# A minibinder against a bacterial enamine/imine deaminase

The starting design was a 64-residue minibinder that laid its second and third helices against a helical face and adjoining loops of a bacterial enamine/imine deaminase.

Starting binder: MNLTLEELERLINSGDYPEEMAFDYRLEAMRLLKAAEPDSPRAQRLREVARRFYNAFFQAELRR

Target: MSNRKSIYSEAFVHANPVPAACRIGNMVFSGVIYGRDPQTRQVPDDLDGQCALMFAHIKTLIEDAGGTLDNIARLTLLMADRNERETVNRHWIRYFPDPASRPARYAIDAKLSGNIRIQCDFIAVL

Here is the predicted structure of the unmutated complex.
Amino acid sequence: MSNRKSIYSEAFVHANPVPAACRIGNMVFSGVIYGRDPQTRQVPDDLDGQCALMFAHIKTLIEDAGGTLDNIARLTLLMADRNERETVNRHWIRYFPDPASRPARYAIDAKLSGNIRIQCDFIAVL
Amino acid sequence: MNLTLEELERLINSGDYPEEMAFDYRLEAMRLLKAAEPDSPRAQRLREVARRFYNAFFQAELRR
């Protein structure tokens, strides 16, 4: 009997047999999350729109996994340009408003596919 | 929150609900879906309602 459970989410419909997240016991490990519009399937050209959707996907995925935003322990950001962190911070503060209760965060400069300017993954403890 | 499928359908069809509630109504639809008979007509309706509230939530987030 497998202790690992695959979580599939509308935020990430993969062409490959890859789940949006994995749960083992009380821990959740997300796959890659980015700002794709769930209706149009397109990624906005601007970073602010991509962040708005990306954070909404984070909330959706953790809730689908059985948790809440409060369960997120770490968020890793891959950015086309880390110097644009102020745009990310606007959304970050809205989703994690209590400075005493924010996930750890780490950002990396990365070459991303297409017009994607930011993507992330998280680790959560339920 | 303890809504029925019919109430959720009425809300999404009318649009007469606070837009900040869209995420919570999606969660309610998913709760009911977990209890429904798999692949039943009721499960199909619940998935559709959940999808519609899901889209409403994301559209609202784009405006913020």

On binder helix 3, Phe58 and Leu62 covered a largely nonpolar patch around target Leu53, Tyr54 lay against target Glu10, Pro38 and Thr60, and Glu61 reached target Arg94 and Tyr95. On helix 2, Phe23 rested on target Lys59, Thr60 and Glu63, while Arg26 paired with target Asp64. All structures and binding changes described here were computed, not measured.

## The charged flanks

Incorporating E61Y was predicted to reduce affinity sharply. Binder Glu61 had touched target Ala56, formed a salt bridge with Arg94 and hydrogen-bonded to Tyr95. The variant could not be placed reliably on the target, so its contacts were unknown, but a bulky, neutral ring was probably a poor replacement for that carboxylate.

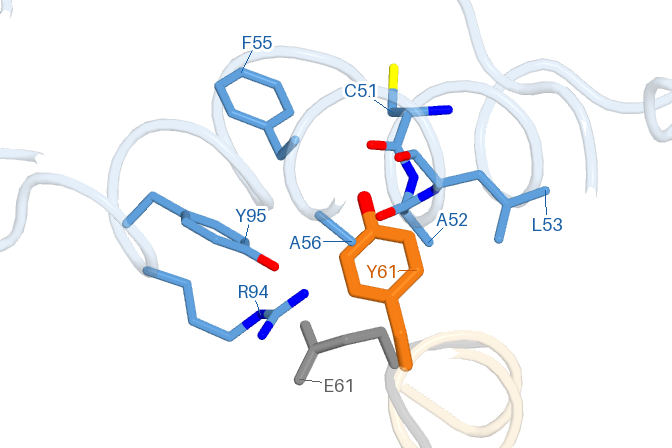
E61Y laid onto the earlier pose near target Ala56, Arg94 and Tyr95, with the old side chain gray, the new one orange and target residues blue. Only one of the repeated predictions is pictured each time, with dashes for its possible hydrogen bonds; the text goes by what most predictions agree on, which may be fewer bonds.

Upon L27R, the modelled complex formed more readily, and this variant became the incumbent. Binder Leu27 had only grazed target Glu63, whereas arginine made a salt bridge with it, apparently outweighing the nearby positive charge of target Lys59. Helix 3 contacts also shifted: Tyr54 traded its hydrogen bond to the target Ala11 backbone for bonds to His57 and Thr60, and binder Phe58 lost its packing against target Ala56 and His57.

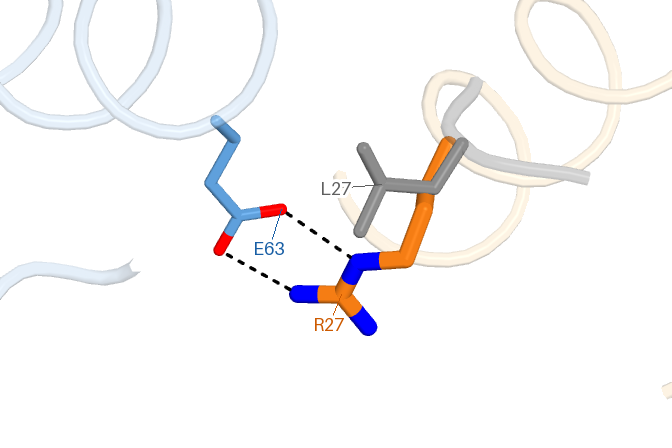
L27R beside target Glu63.

## Helix 3 and the nonpolar patch

For F58L, the direction of predicted binding was steeply upward, and the substitution joined the incumbent. Binder Phe58 had lain against target Asp37, Pro38 and Leu53. Leucine kept Pro38 and Leu53, left Asp37 and reached His57, suggesting that a smaller, branched hydrophobic side chain fitted this patch better than a rigid ring.

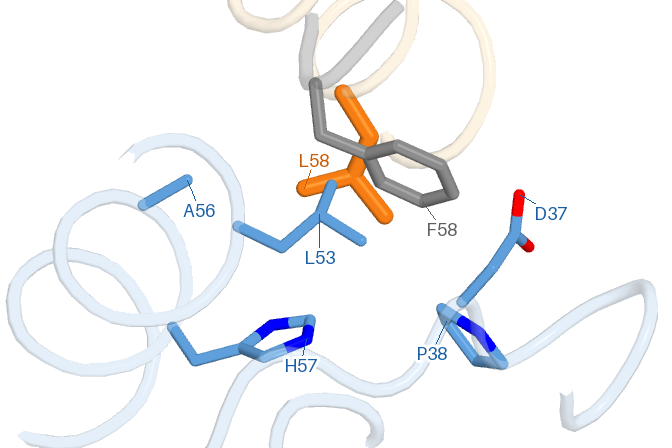
F58L among target Asp37, Pro38, Leu53 and His57.

Computed binding for A50V was essentially unaltered, and alanine stayed. Either residue at this helix 3 position only brushed target Glu10, so the added methyl groups seemingly had little to cover.

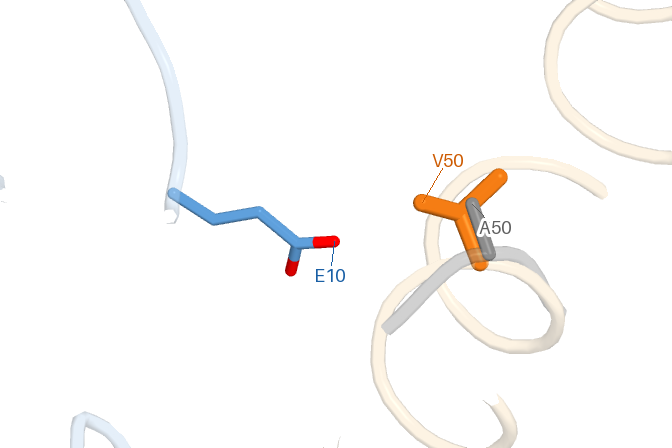
A50V near target Glu10.

Incorporating N55F/L62W lowered the expected affinity. Binder Phe55 lay on target Pro38 and Gln39 but lacked asparagine's hydrogen bond to Gln39. Binder Trp62 kept target Leu53 and exchanged Gly49 for Asp37 and Pro44. Despite some new packing elsewhere, the links from binder Arg26 to target Glu10 and from binder Tyr54's hydroxyl to target Thr60 were lost. Either substitution could have been responsible.

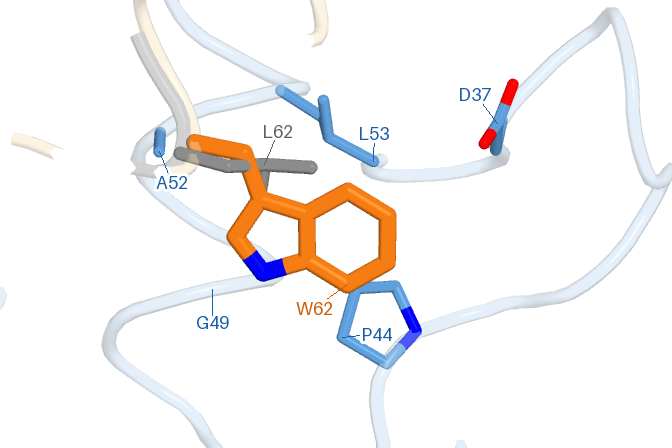
L62W with target Asp37, Pro44, Gly49 and Leu53.

## Both helices along the target's helical face

Upon M30L/R51K, the complex was predicted to form less readily. Binder position 30, on helix 2, remained at the fringe of target Asp64. On helix 3, Lys51 kept arginine's faint contact with target Glu10 but not with Gln39. Binder Tyr54 lost its hydrogen bond to target Thr60, though these small changes offered no clear explanation.

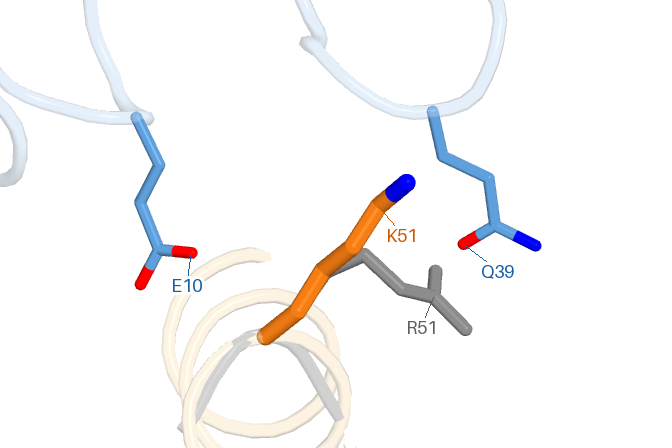
R51K near target Glu10 and Gln39.

For F23Y/R64Y, modelled binding moved in neither direction, and the incumbent stood. Binder Tyr23 preserved the ring's packing on target Lys59, Thr60 and Glu63 and added a hydrogen bond to Thr60. At the binder's C terminus, Tyr64 lay against target Arg94 without arginine's like charge and made a backbone hydrogen bond to target Arg90. Together, these plausible additions brought no evident benefit.

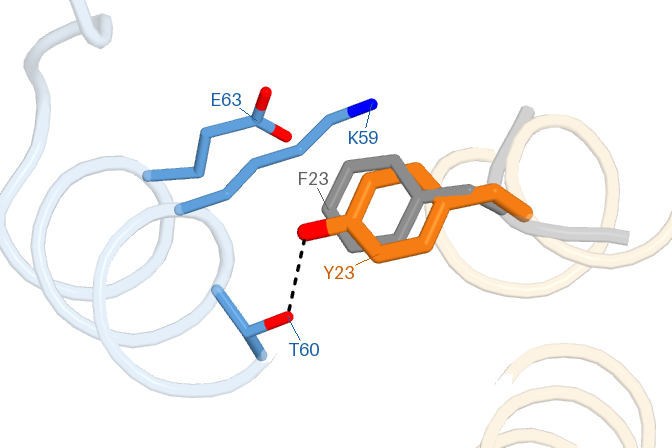
F23Y against target Lys59, Thr60 and Glu63.

Computed binding for F23L/L58K was far weaker, and no dependable arrangement of the complex emerged. Placing a charge where binder Leu58 had met target Pro38, Leu53 and His57 was a likely cost, since lysine gives up its surrounding water reluctantly. Removing the ring at binder position 23 may also have contributed.

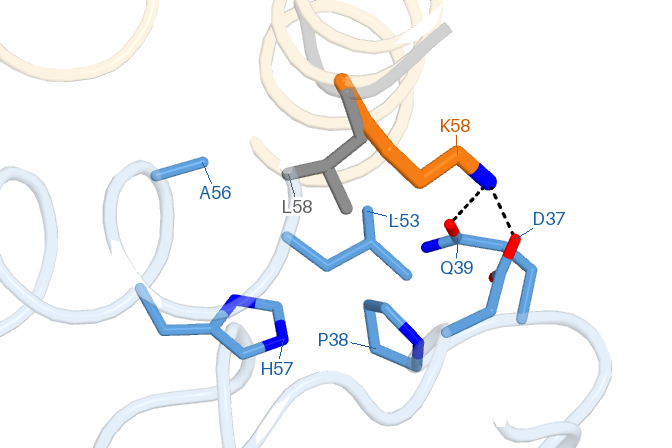
L58K with target Pro38, Leu53, Ala56 and His57.

Incorporating F23N/Y54N was predicted to reduce affinity. Binder Asn23 hydrogen-bonded to target Glu63 in place of the ring's broad packing. Binder Asn54 only skimmed target Ala11, Pro38 and Thr60, without tyrosine's hydrogen bonds. Binder Arg26 also switched a salt bridge from target Glu10 to Glu63. The loss of aromatic surface probably mattered, but its cost could not be divided between the sites.

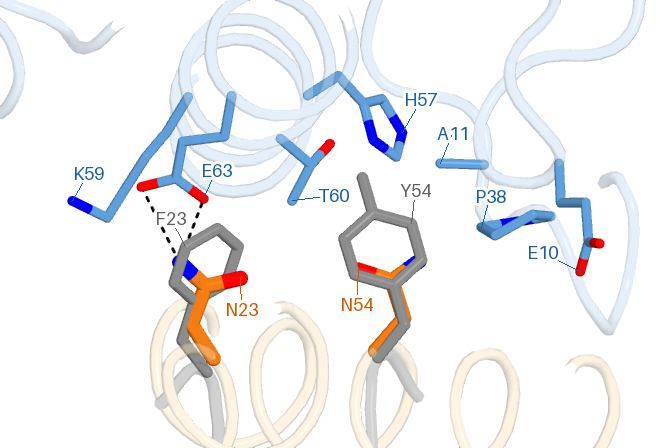
F23N/Y54N with target Ala11, Pro38, Thr60 and Glu63.

## The polar rim

Upon N55Y, the modelled complex formed about as readily, so the incumbent was retained. Binder Tyr55 rested on target Pro38 and Gln39, while hydrogen bonds from binder position 55 to Gln39 and from binder Tyr54 to target Thr60 disappeared. Added packing may have balanced the polar losses.

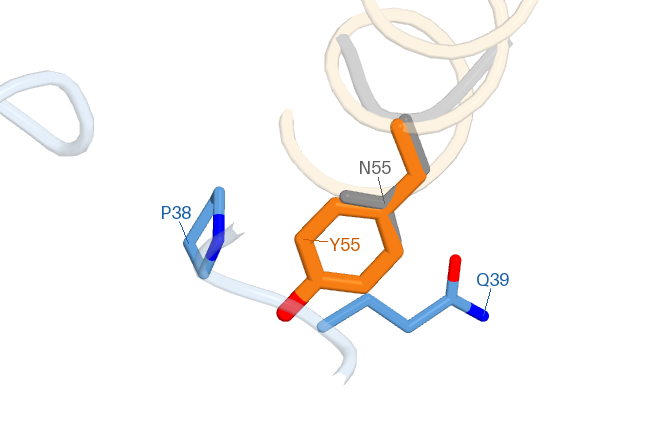
N55Y beside target Pro38 and Gln39.

For M30Q, predicted binding went downward. Methionine and glutamine at this binder position both made only marginal contact with target Asp64, so the contacts did not explain the decline.

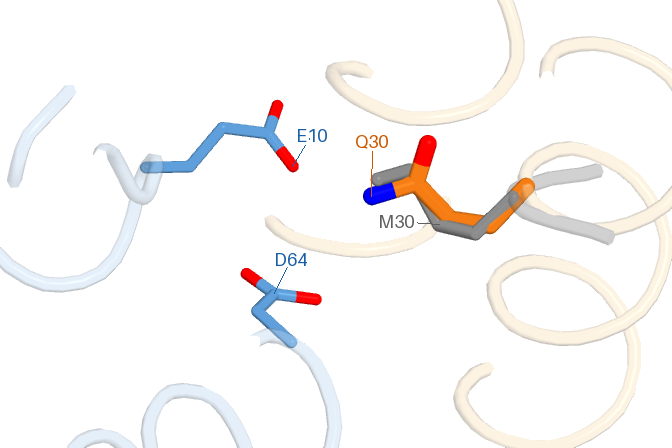
M30Q near target Glu10 and Asp64.

Computed binding for R51T was about the same, and arginine stayed. Binder Thr51 turned a glancing contact with target Glu10 into a hydrogen bond, but binder Asn55 lost its bond to target Gln39, perhaps an even exchange.

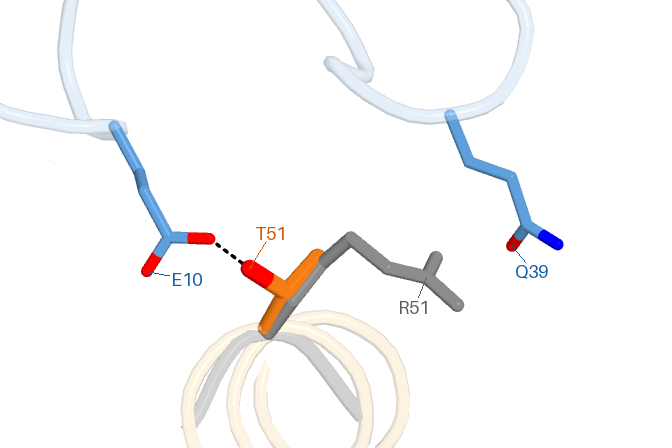
R51T with target Glu10 and Gln39.

Incorporating K34E left the expected affinity essentially unchanged, and it was not carried forward. Neither side chain at this helix 2 position engaged the target consistently, which probably explained why a charge reversal was tolerated.

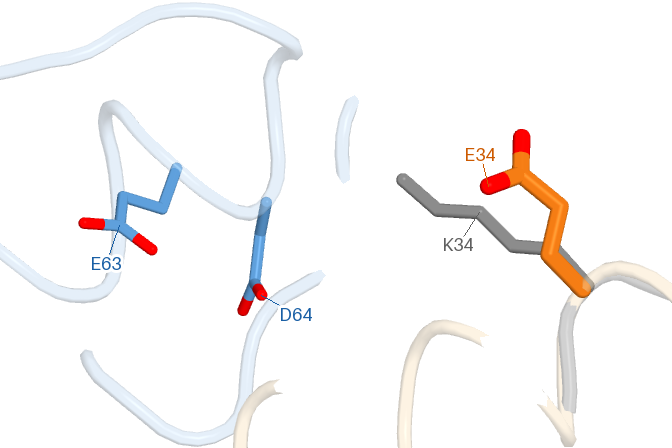
K34E shown with target Glu63 and Asp64.

Upon R27H, the complex was predicted to form less readily. Binder His27 still reached target Glu63, but through a hydrogen bond instead of a salt bridge. Since both leucine and the mostly neutral histidine trailed arginine, a long, positively charged side chain appeared to suit this site.

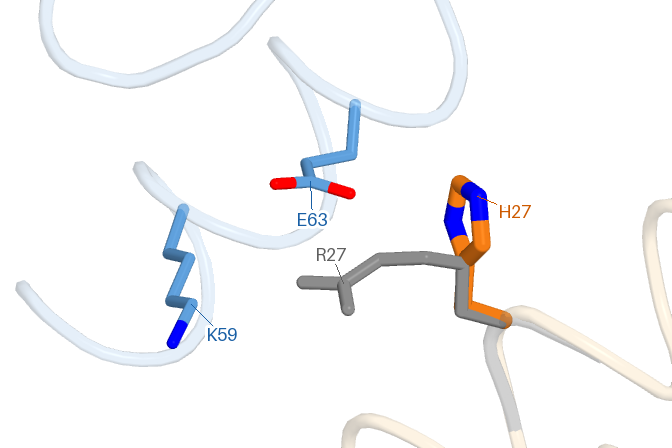
R27H near target Lys59 and Glu63.

## Around target Pro38 and Thr60

For L58S, the direction of modelled binding was downward. Binder Ser58 retained target Pro38 but lost Leu53 and His57, and polar links from other binder residues to target Glu10, Gln39 and Thr60 also lapsed. Serine was probably too small and polar for a patch where phenylalanine had seemed too bulky.

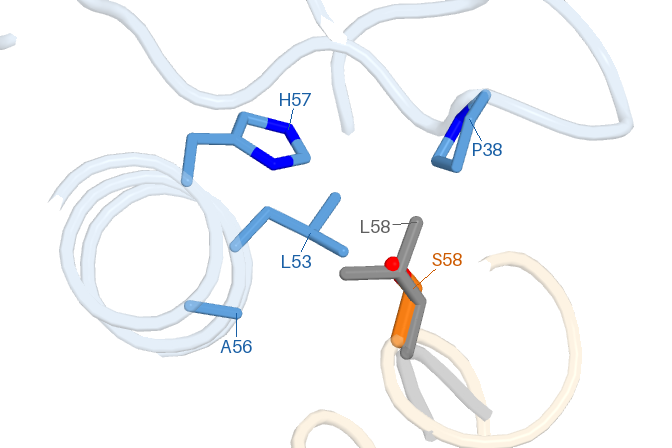
L58S among target Pro38, Leu53, Ala56 and His57.

Computed binding for Y54N/N55Y was tighter, and the pair entered the incumbent. Binder Asn54 covered less of the target than tyrosine had, but still touched Glu10 and hydrogen-bonded to Thr60. Binder Tyr55 spread across target Asp37, Pro38 and Gln39 and hydrogen-bonded to Asp37. N55Y alone had been neutral and had not engaged Asp37, so shrinking its neighbour may have let the new ring settle against the loop. Y54N was never tested alone.

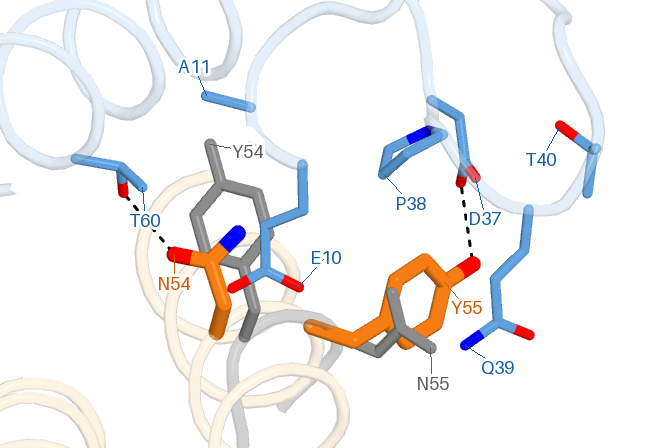
Y54N/N55Y with target Glu10, Asp37, Pro38, Gln39 and Thr60.

Incorporating F23R greatly reduced predicted affinity. Binder Arg23 kept contact with target Lys59, hydrogen-bonded to Thr60 and formed a salt bridge with Glu63, but lost the ring's packing on Thr60 and Glu63. The site apparently favored a flat cover over the carbon portions of these polar side chains, and another positive charge near target Lys59 and binder Arg27 may have added a penalty.

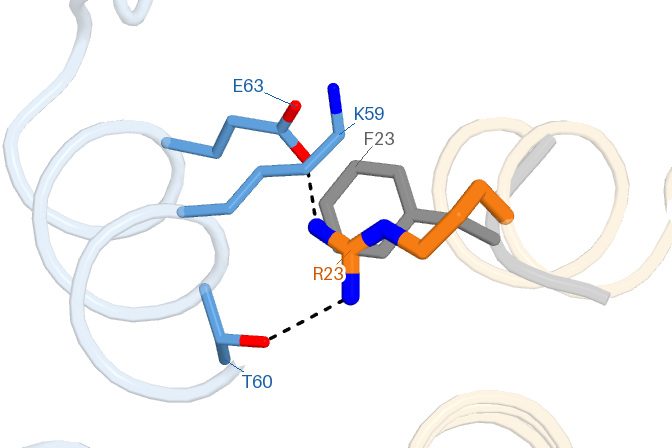
F23R against target Lys59, Thr60 and Glu63.

Upon Q59K, the modelled complex formed about as readily, and glutamine stayed. In the incumbent, Gln59 on helix 3 only grazed target Asp37. Lysine made no persistent target contact, despite carrying the opposite charge to that aspartate.

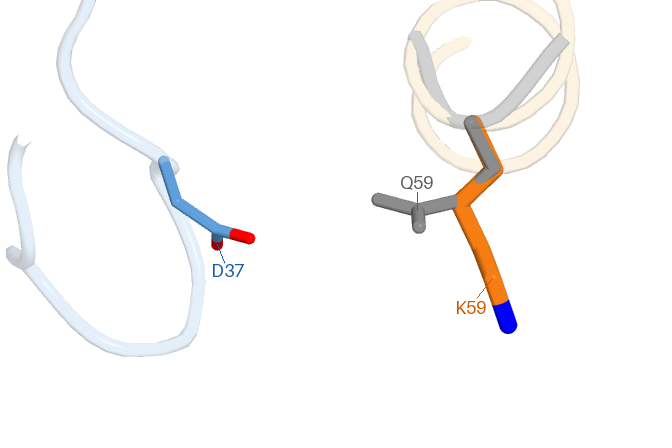
Q59K near target Asp37.

## The whole interface

The best design carried L27R/Y54N/N55Y/F58L. Its interface was modelled with confidence, and it was predicted to bind far better than the start.

Final binder: MNLTLEELERLINSGDYPEEMAFDYRREAMRLLKAAEPDSPRAQRLREVARRFNYAFLQAELRR

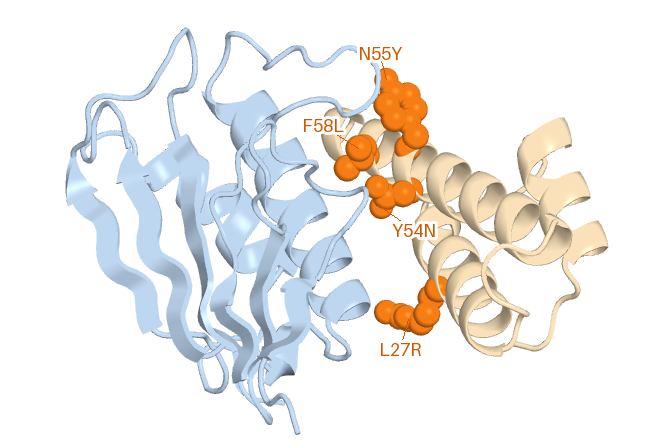
The final complex, with the target pale blue, the binder pale orange and side chains that differ from the start as orange spheres.

On binder helix 3, the predictions favored a medium-sized aliphatic residue, Leu58, against target Pro38, Leu53 and His57, accompanied by binder Phe57 on target Ala56 and binder Leu62 on target Gly49 and Leu53. They also favored a small polar residue at binder position 54 together with tyrosine at 55, facing the target loop from Asp37 to Gln39. On helix 2, an aromatic ring at position 23 appeared to suit target Lys59, Thr60 and Glu63. Complementary charges framed this packing: binder Glu61 with target Arg94, binder Arg27 with target Glu63, and binder Arg26, which was never varied, with target Glu10 and Asp64.

The predictions disfavored tyrosine at binder position 61, phenylalanine or serine at 58, arginine at 23, leucine or histidine at 27, and glutamine at 30. Lysine at 58 and tryptophan at 62 were suspect, though seen only alongside other substitutions. Single substitutions at peripheral binder positions 34, 50, 51 and 59 made little difference to computed binding.